A phenylalanine sits between the paired cysteines of our target, a thioredoxin-like fold domain-containing protein from Leucothrix, in the short motif CDFC. What does a protein like this ask of an 85-residue minibinder? Every structure and every verdict on binding here comes from computation, with no experiment behind it.

Target: MKLKWLVLPLIAVFVSFSHLSASTVDDTDTPRTEHVVIEENNLQKLSEEMKRNKLGLVIMFHAEYCDFCDRLEHELLQPMVRSGEYDDKVLIRKIQVDGAYDLVNFNGQQVSSDQLTTMYDASMTPTLVFLDAEGAEQAERILGYTTPDFFAAYVERAINKLHKAVSAQ

Starting binder: MKKKYKITVEADSNDDQPYLDVTITVEDEDSEDEDGELDDEGAEGMFATFRADSEEAAIEMAEKLMRNFKIDKDDEFEIEYKKKK

Modelled complex:
Amino acid sequence: MKLKWLVLPLIAVFVSFSHLSASTVDDTDTPRTEHVVIEENNLQKLSEEMKRNKLGLVIMFHAEYCDFCDRLEHELLQPMVRSGEYDDKVLIRKIQVDGAYDLVNFNGQQVSSDQLTTMYDASMTPTLVFLDAEGAEQAERILGYTTPDFFAAYVERAINKLHKAVSAQ
Amino acid sequence: MKKKYKITVEADSNDDQPYLDVTITVEDEDSEDEDGELDDEGAEGMFATFRADSEEAAIEMAEKLMRNFKIDKDDEFEIEYKKKK
Repeated sequence: MKLKWLVLPLIAVFVSFSHLSASTVDDTDTPRTEHVVIEENNLQKLSEEMKRNKLGLVIMFHAEYCDFCDRLEHELLQPMVRSGEYDDKVLIRKIQVDGAYDLVNFNGQQVSSDQLTTMYDASMTPTLVFLDAEGAEQAERILGYTTPDFFAAYVERAINKLHKAVSAQ
Repeated sequence: MKKKYKITVEADSNDDQPYLDVTITVEDEDSEDEDGELDDEGAEGMFATFRADSEEAAIEMAEKLMRNFKIDKDDEFEIEYKKKK
């Protein structure tokens, strides 16, 4: 009779388009697990967390053109965040002094990052400020960057002073 | 122990900007006094960058930086101001 025609296997090939696109290597490694110094944009929300957990806040005021800020971040702040050594005492954030982005201040008002810099008089970069949940300085700020031999000790002393002040509130 | 510091205040002006871009570098001029060996591993120690409205403001900020790092009151320092075009 007729027709020796080949039969088309309908083998749906299903396999794997999502498999390829997924590649599954985009894993659980979310921003939280990378432990980076976060550029802060909402101090009111941060203040609520600080109150709940009795935490201080360390802000590095930095600028895009500030190579020393990058060194302070990489050599000290990022290791501190990654190790978690101070997680029971402080949150660590950065704010750009010459930024064009908006943020929410401690009072819930929308301001620019440079307006916040002016409020704290923190235009010298890097500057570390040590704040309570109300945005008040509770330890002496640190201006500039120096070699690590003494800088880490200055920062640790300020963190401990800030933690003591926050714990007493 | 008495030390001398040289502070270079380097200001960069731009004709269309109302401010100076300032970089401060601090050098220890007497670092070899202790053992005759220089260890200026580049870090001369103190660095900051900021914007200032004037030469006077830039120098004042340089003095703030030095005091922040607890330079001994008996230490001496010399400020050199340089302005770029």

The starting design has no reliable predicted position on the target. Each variant is built on, and compared with, the best design so far, our baseline. Substitutions are always in the binder.

Does T49→Q, in the third strand, weaken binding? Result: No, it is predicted to strengthen it, and this becomes the baseline. The binder now docks. Q49 hydrogen-bonds to the backbone of target D67, lies against target F68, and uses its own backbone to bond with target T125. Glutamine's longer reach probably lets it bridge these neighbouring patches.

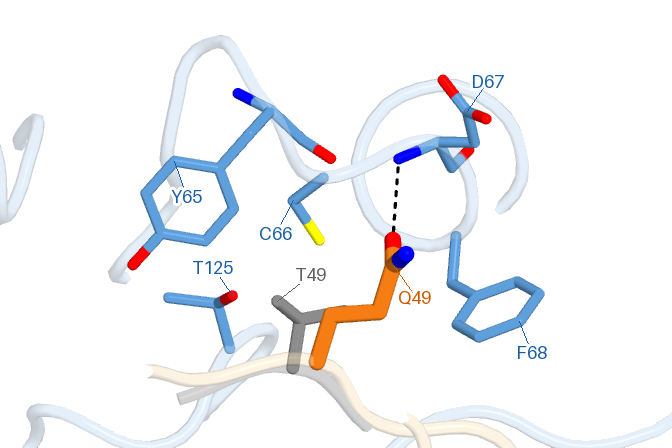
T49→Q near target D67, F68 and T125, with the old side chain gray, the new one orange and target residues blue. These views use one predicted model apiece and draw its polar contacts as dashes; a bond that most other predictions lack is treated as absent in the text.

Is the variant with F47→W, Q49→N and K64→R likely to gain or lose affinity? Result: Likely to lose it. Docking becomes uncertain. In the baseline, F47 rests on target F68 and pairs backbones with target Y145, while K64 forms a salt bridge with target D121. Asparagine may be too short to replace Q49, though any of the substitutions could be responsible.

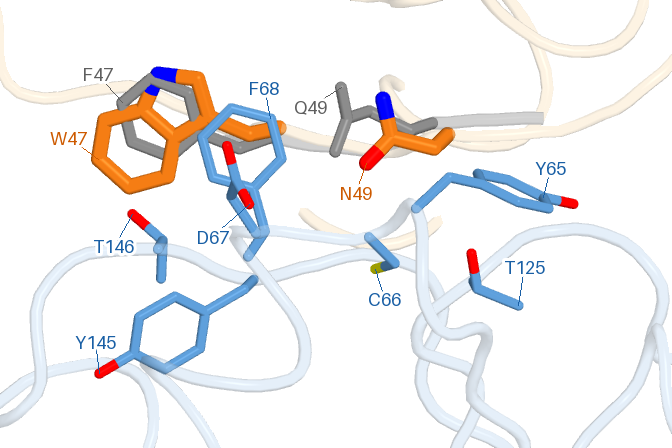
Q49→N and F47→W near target D67, F68, T125 and Y145.

If we swap in A48→K and Q49→L, does the binder hold on any differently? Result: Yes, it is predicted to lose hold badly. No dependable pose remains. Small A48 sits against target M124, where a long, charged lysine may not fit, and leucine cannot make glutamine's side-chain hydrogen bond.

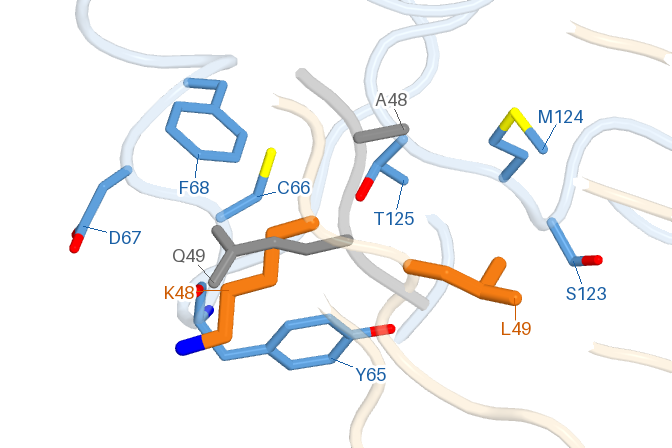
Q49→L and A48→K, laid onto the earlier pose, near target D67, F68, M124 and T125.

Are Q49→T and N68→W predicted to strengthen or weaken binding? Result: To weaken it. Restoring threonine returns us to uncertain docking, as at the start. Tryptophan also removes the amide of N68, a helix residue that hydrogen-bonds to the backbone of target R141 and L143.

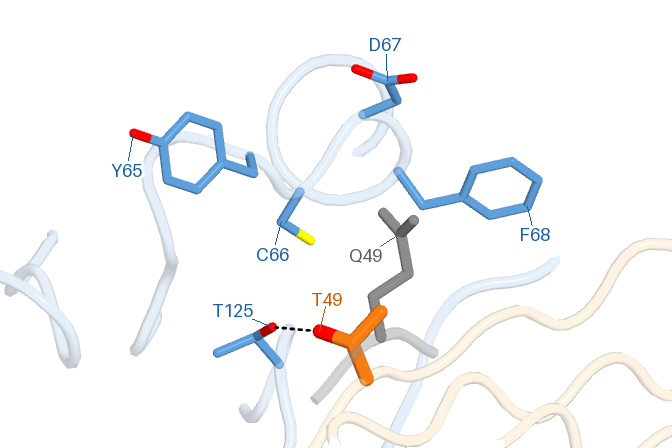
Q49→T near target D67, F68 and T125.

Do G45→A and R51→H weaken binding? Result: Yes, in the prediction they do. The binder has no settled placement. G45 only grazes target Y145 and T146, whereas R51 lies along target Y65. Histidine may lack the reach for that contact, but we cannot separate the two substitutions.

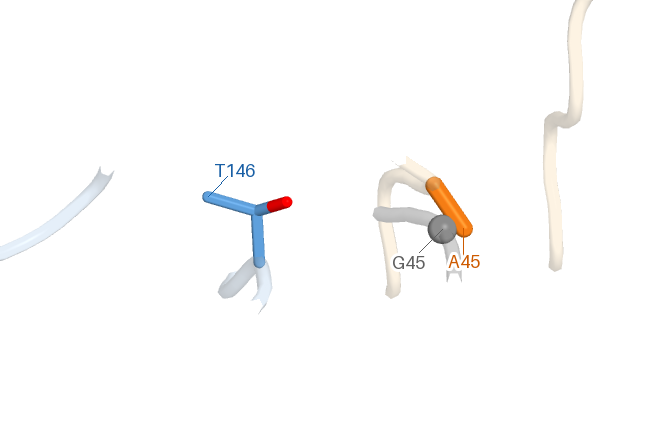
G45→A near target T146.

Should we expect A48→N, L65→I and K70→H to gain or lose affinity? Result: Expect a loss. Again the pose is unreliable. A48 and L65 both touch target M124, L65 also meets target L143, and K70 pairs with target E140. Polarity and altered branching may disturb that greasy patch, and histidine is a poor salt-bridge partner.

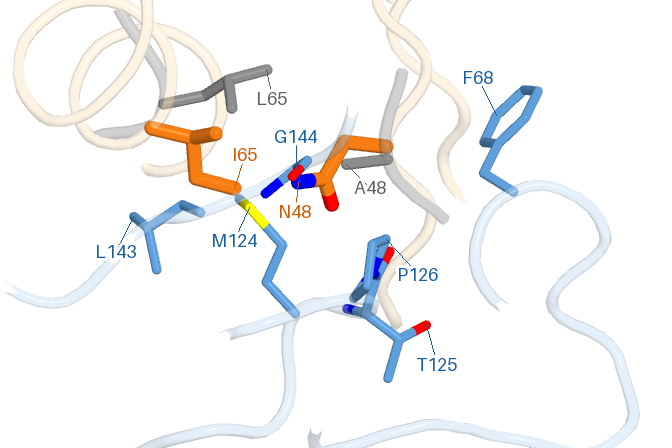
A48→N and L65→I, laid onto the earlier pose, near target M124 and L143.

With G45→Y and M46→L, does the binder's grip change? Result: Yes, the modelled grip improves, giving a new baseline. Both positions previously just brushed the target. Now the backbone of Y45 hydrogen-bonds with target T146 and T147, and L46 nestles against target G144, Y145 and T146. A better-seated strand seems to outweigh the packing that binder F69 loses on target L143 and Y154.

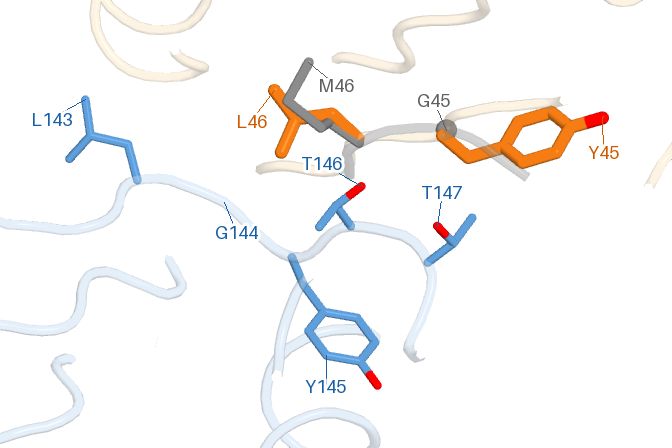
M46→L and G45→Y near target G144, Y145, T146 and T147.

Are F47→D and F69→Y predicted to strengthen or weaken binding? Result: To weaken it. D47 keeps phenylalanine's contacts with target F68 and Y145. Y69, whose predecessor skimmed target T146, bonds to the backbone of target L143 and touches target Y154. But binder N68 loses its own bond to L143, so the new hydrogen bond may be merely an exchange.

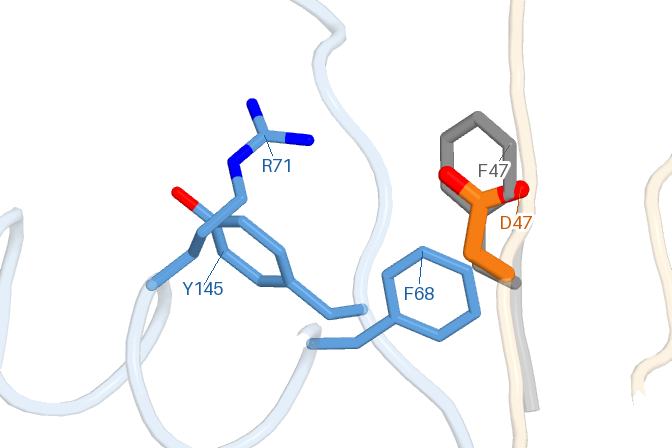
F47→D near target F68, R71 and Y145.

Do E41→N and F47→D weaken binding? Result: Yes, predicted binding falls. Loop position 41 makes no lasting contact either way, and D47 retains the same partners, although the binder shifts. The contacts do not explain this loss.

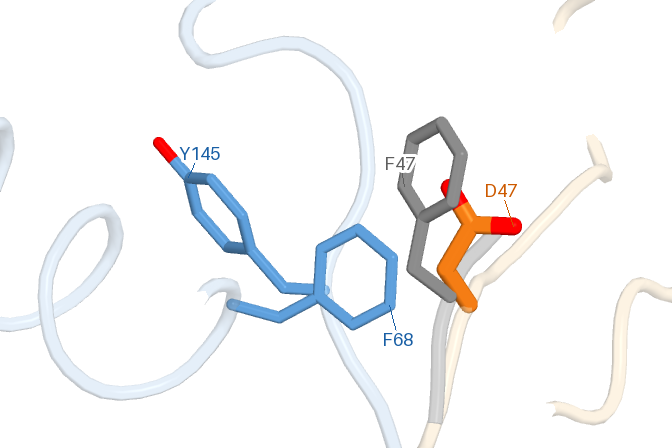
F47→D near target F68 and Y145.

Is the variant with F47→D, N68→H and F69→Y likely to gain or lose affinity? Result: Likely to gain a great deal, and it becomes the baseline. H68 keeps the hydrogen bond to the backbone of target R141 and the packing on target L143, and adds packing on R141. Y69 takes over the bond to L143's backbone and leans on that residue. D47 keeps its partners, while L46 loses touch with target Y145. Only N68→H separates this from the earlier F47→D, F69→Y variant, so histidine makes the difference in this setting, perhaps by complementing the tyrosine where asparagine competes with it.

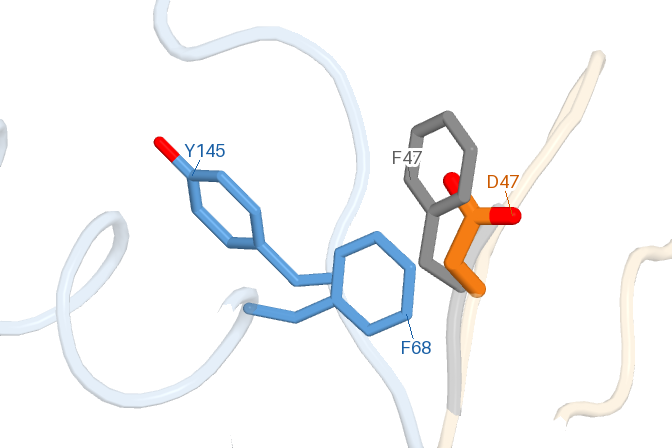
F47→D near target F68 and Y145.

If we swap in Q49→G and R51→A, does the binder hold on differently? Result: Yes, its predicted hold loosens. It adopts another pose. G49 pairs backbones with target Y145, while A51 inherits the pairing with target T125 and touches target C66. Gone are Q49's contacts with target D67 and F68, and R51's with target Y65 and D98. Without these long side chains, the strand apparently slides out of register.

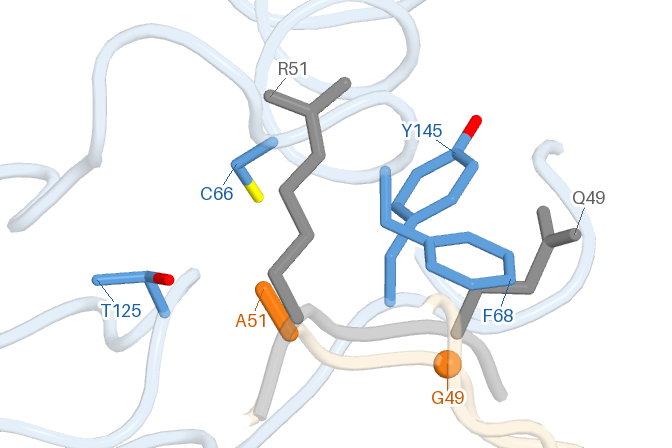
Q49→G and R51→A, with the old binder laid onto the new pose, near target C66, F68, T125 and Y145.

Are D47→H and H68→V predicted to strengthen or weaken binding? Result: To weaken it greatly. H47 keeps aspartate's contacts, but V68 retains only target L143, losing both packing and hydrogen bonding with target R141. The binder shifts, and its T23 leaves target F68. Valine, short and unable to hydrogen-bond through its side chain, is the likelier culprit.

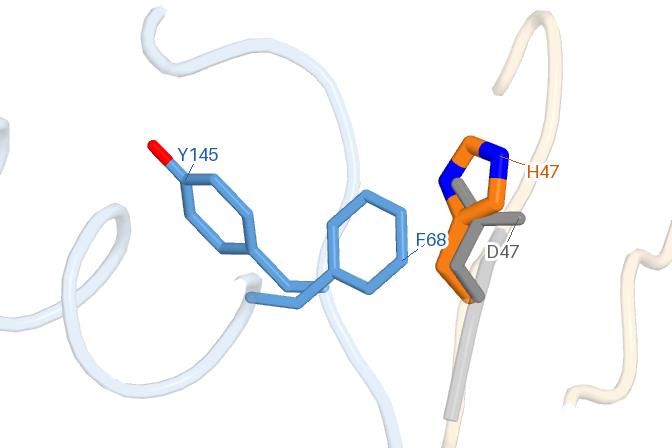
D47→H near target F68 and Y145.

Do D47→L and L65→M weaken binding? Result: Yes, the modelled binding is weaker. L47 gives up target F68 and Y145 and just brushes target T146. M65 keeps target L143 but loses M124. As the binder shifts, its T23, Y45 and A48 also lose contacts, and new packing by its Q17, Y19 and D21 on target Y65 and F68 apparently fails to compensate.

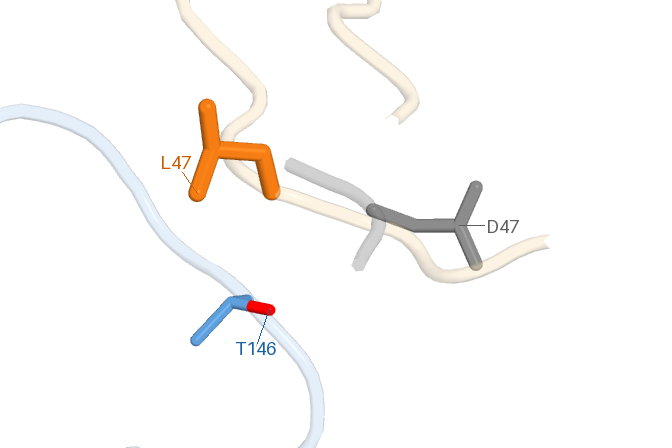
D47→L, with the old binder laid onto the new pose, near target T146.

Is the variant with D40→V, E44→F and R51→K likely to gain or lose affinity? Result: Likely neither, so the baseline stays. Position 40 remains clear of the target, and F44 makes a glancing new contact with target Y154. K51 loses arginine's packing on target Y65 and its salt bridge with target D98, while Q49 gains target C66. Either these changes offset each other or R51's contacts matter little.

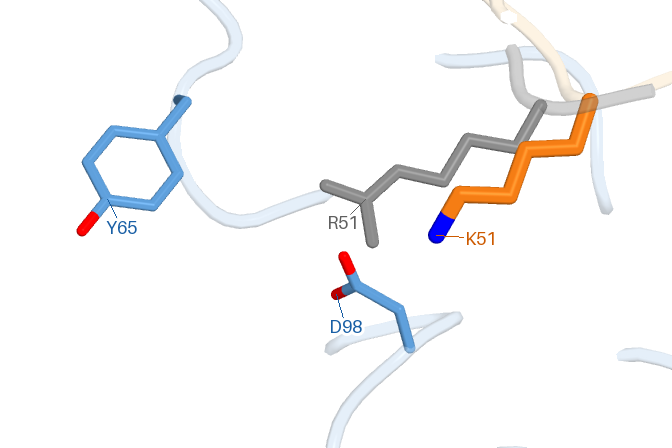
R51→K near target Y65 and D98.

With L65→V alone, does the binder's grip change? Result: Yes, it is predicted to slacken. Leucine spans target M124 and L143, but valine reaches only M124, and the pose shifts. With isoleucine and methionine also appearing in losing variants, this patch seems to select for shape as well as hydrophobicity.

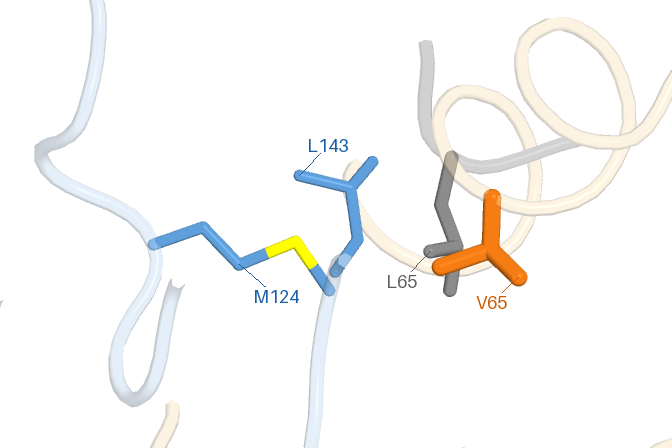
L65→V near target M124 and L143.

Are G36→V and E37→Q predicted to strengthen or weaken binding? Result: To weaken it. Neither loop position has a steady target contact before or after, yet the binder moves. Valine might strain a turn that glycine permits, but the contacts offer no explanation.

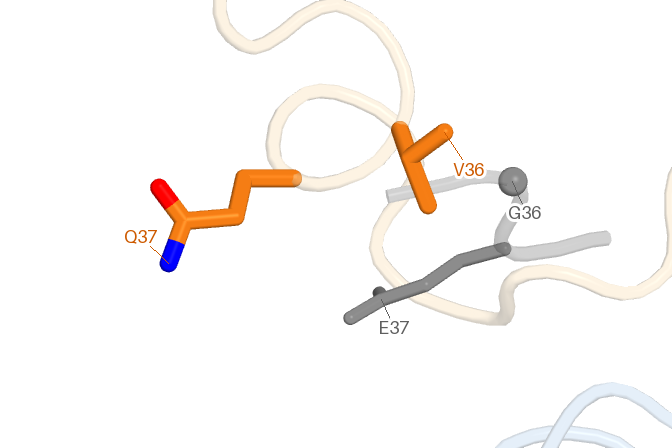
G36→V and E37→Q, with the old binder laid onto the new pose and no target residue close enough to draw.

Does D39→G weaken binding? Result: No, predicted binding looks unaffected, and we keep the baseline. Neither residue engages the target, so this loop charge appears dispensable.

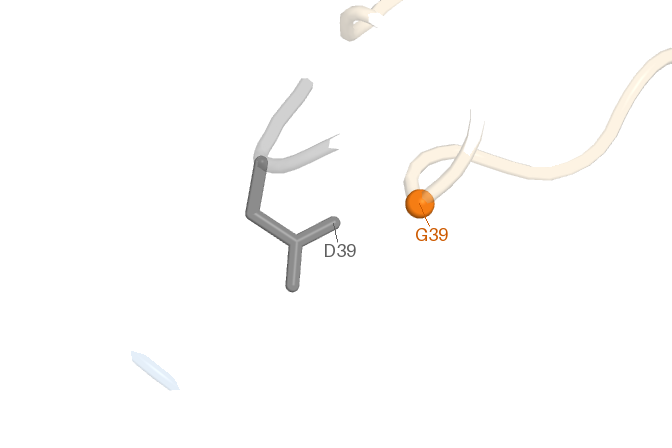
D39→G, with the old binder laid onto the new pose and no target residue close enough to draw.

Should we expect E29→L and S31→E to gain or lose affinity? Result: Expect a gain, and both are carried forward. Neither loop position makes a persistent target contact, old or new. The benefit may be indirect, as the contacts do not account for it.

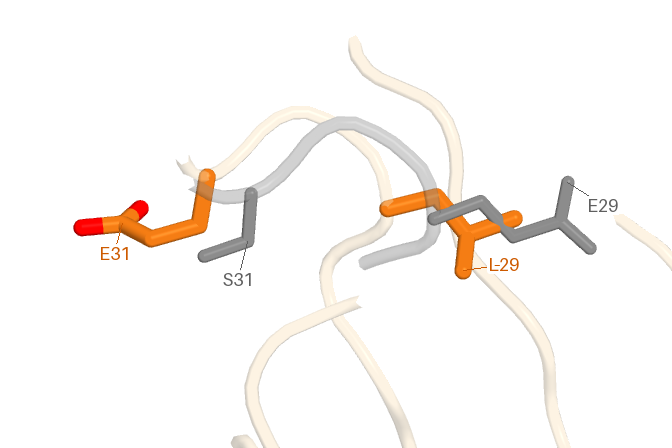
E29→L and S31→E, with no target residue close enough to draw.

That variant is the best overall, with a confidently modelled interface and far better predicted binding than the start. It carries E29→L, S31→E, G45→Y, M46→L, F47→D, T49→Q, N68→H and F69→Y.

Final binder: MKKKYKITVEADSNDDQPYLDVTITVEDLDEEDEDGELDDEGAEYLDAQFRADSEEAAIEMAEKLMRHYKIDKDDEFEIEYKKKK

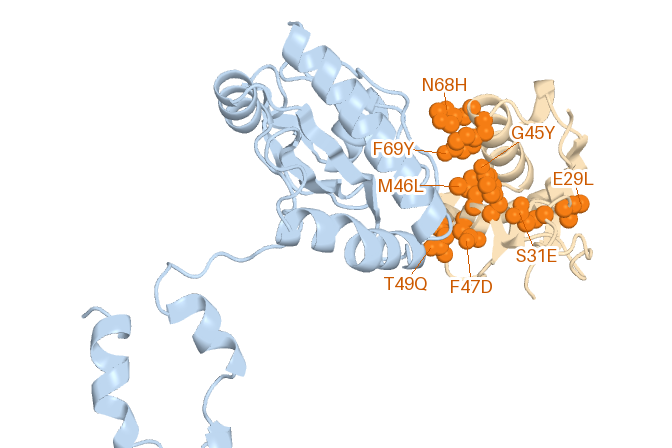
The whole final complex, with the target pale blue, the binder pale orange and side chains that differ from the start as orange spheres.

So what does this target want? The predictions favor a binder strand whose backbone bonds to target T146, Y145 and T125 from positions 45, 47 and 49. Glutamine at 49 supplies the long, polar side chain that reaches target D67 and F68. Leucine at 46, introduced with Y45, covers target G144 and Y145. Position 47 need not be aromatic, though aspartate succeeds only alongside H68 and Y69.

The predictions also favor nonpolar cover for target M124, from binder A48, F50, M61 and L65, with that leucine stretching across to target L143. From the helix, H68 and Y69 combine ring packing with hydrogen bonds to the backbone of target R141 and L143, and K64 meets the charge of target D121.

The changes to avoid, on these predictions, are replacing Q49 and shortening L65. Long or polar residues at 48 and valine or tryptophan at 68 also look unfavorable, though they appear only in combinations. Even loops away from the interface deserve care, since substitutions there move predicted binding in both directions.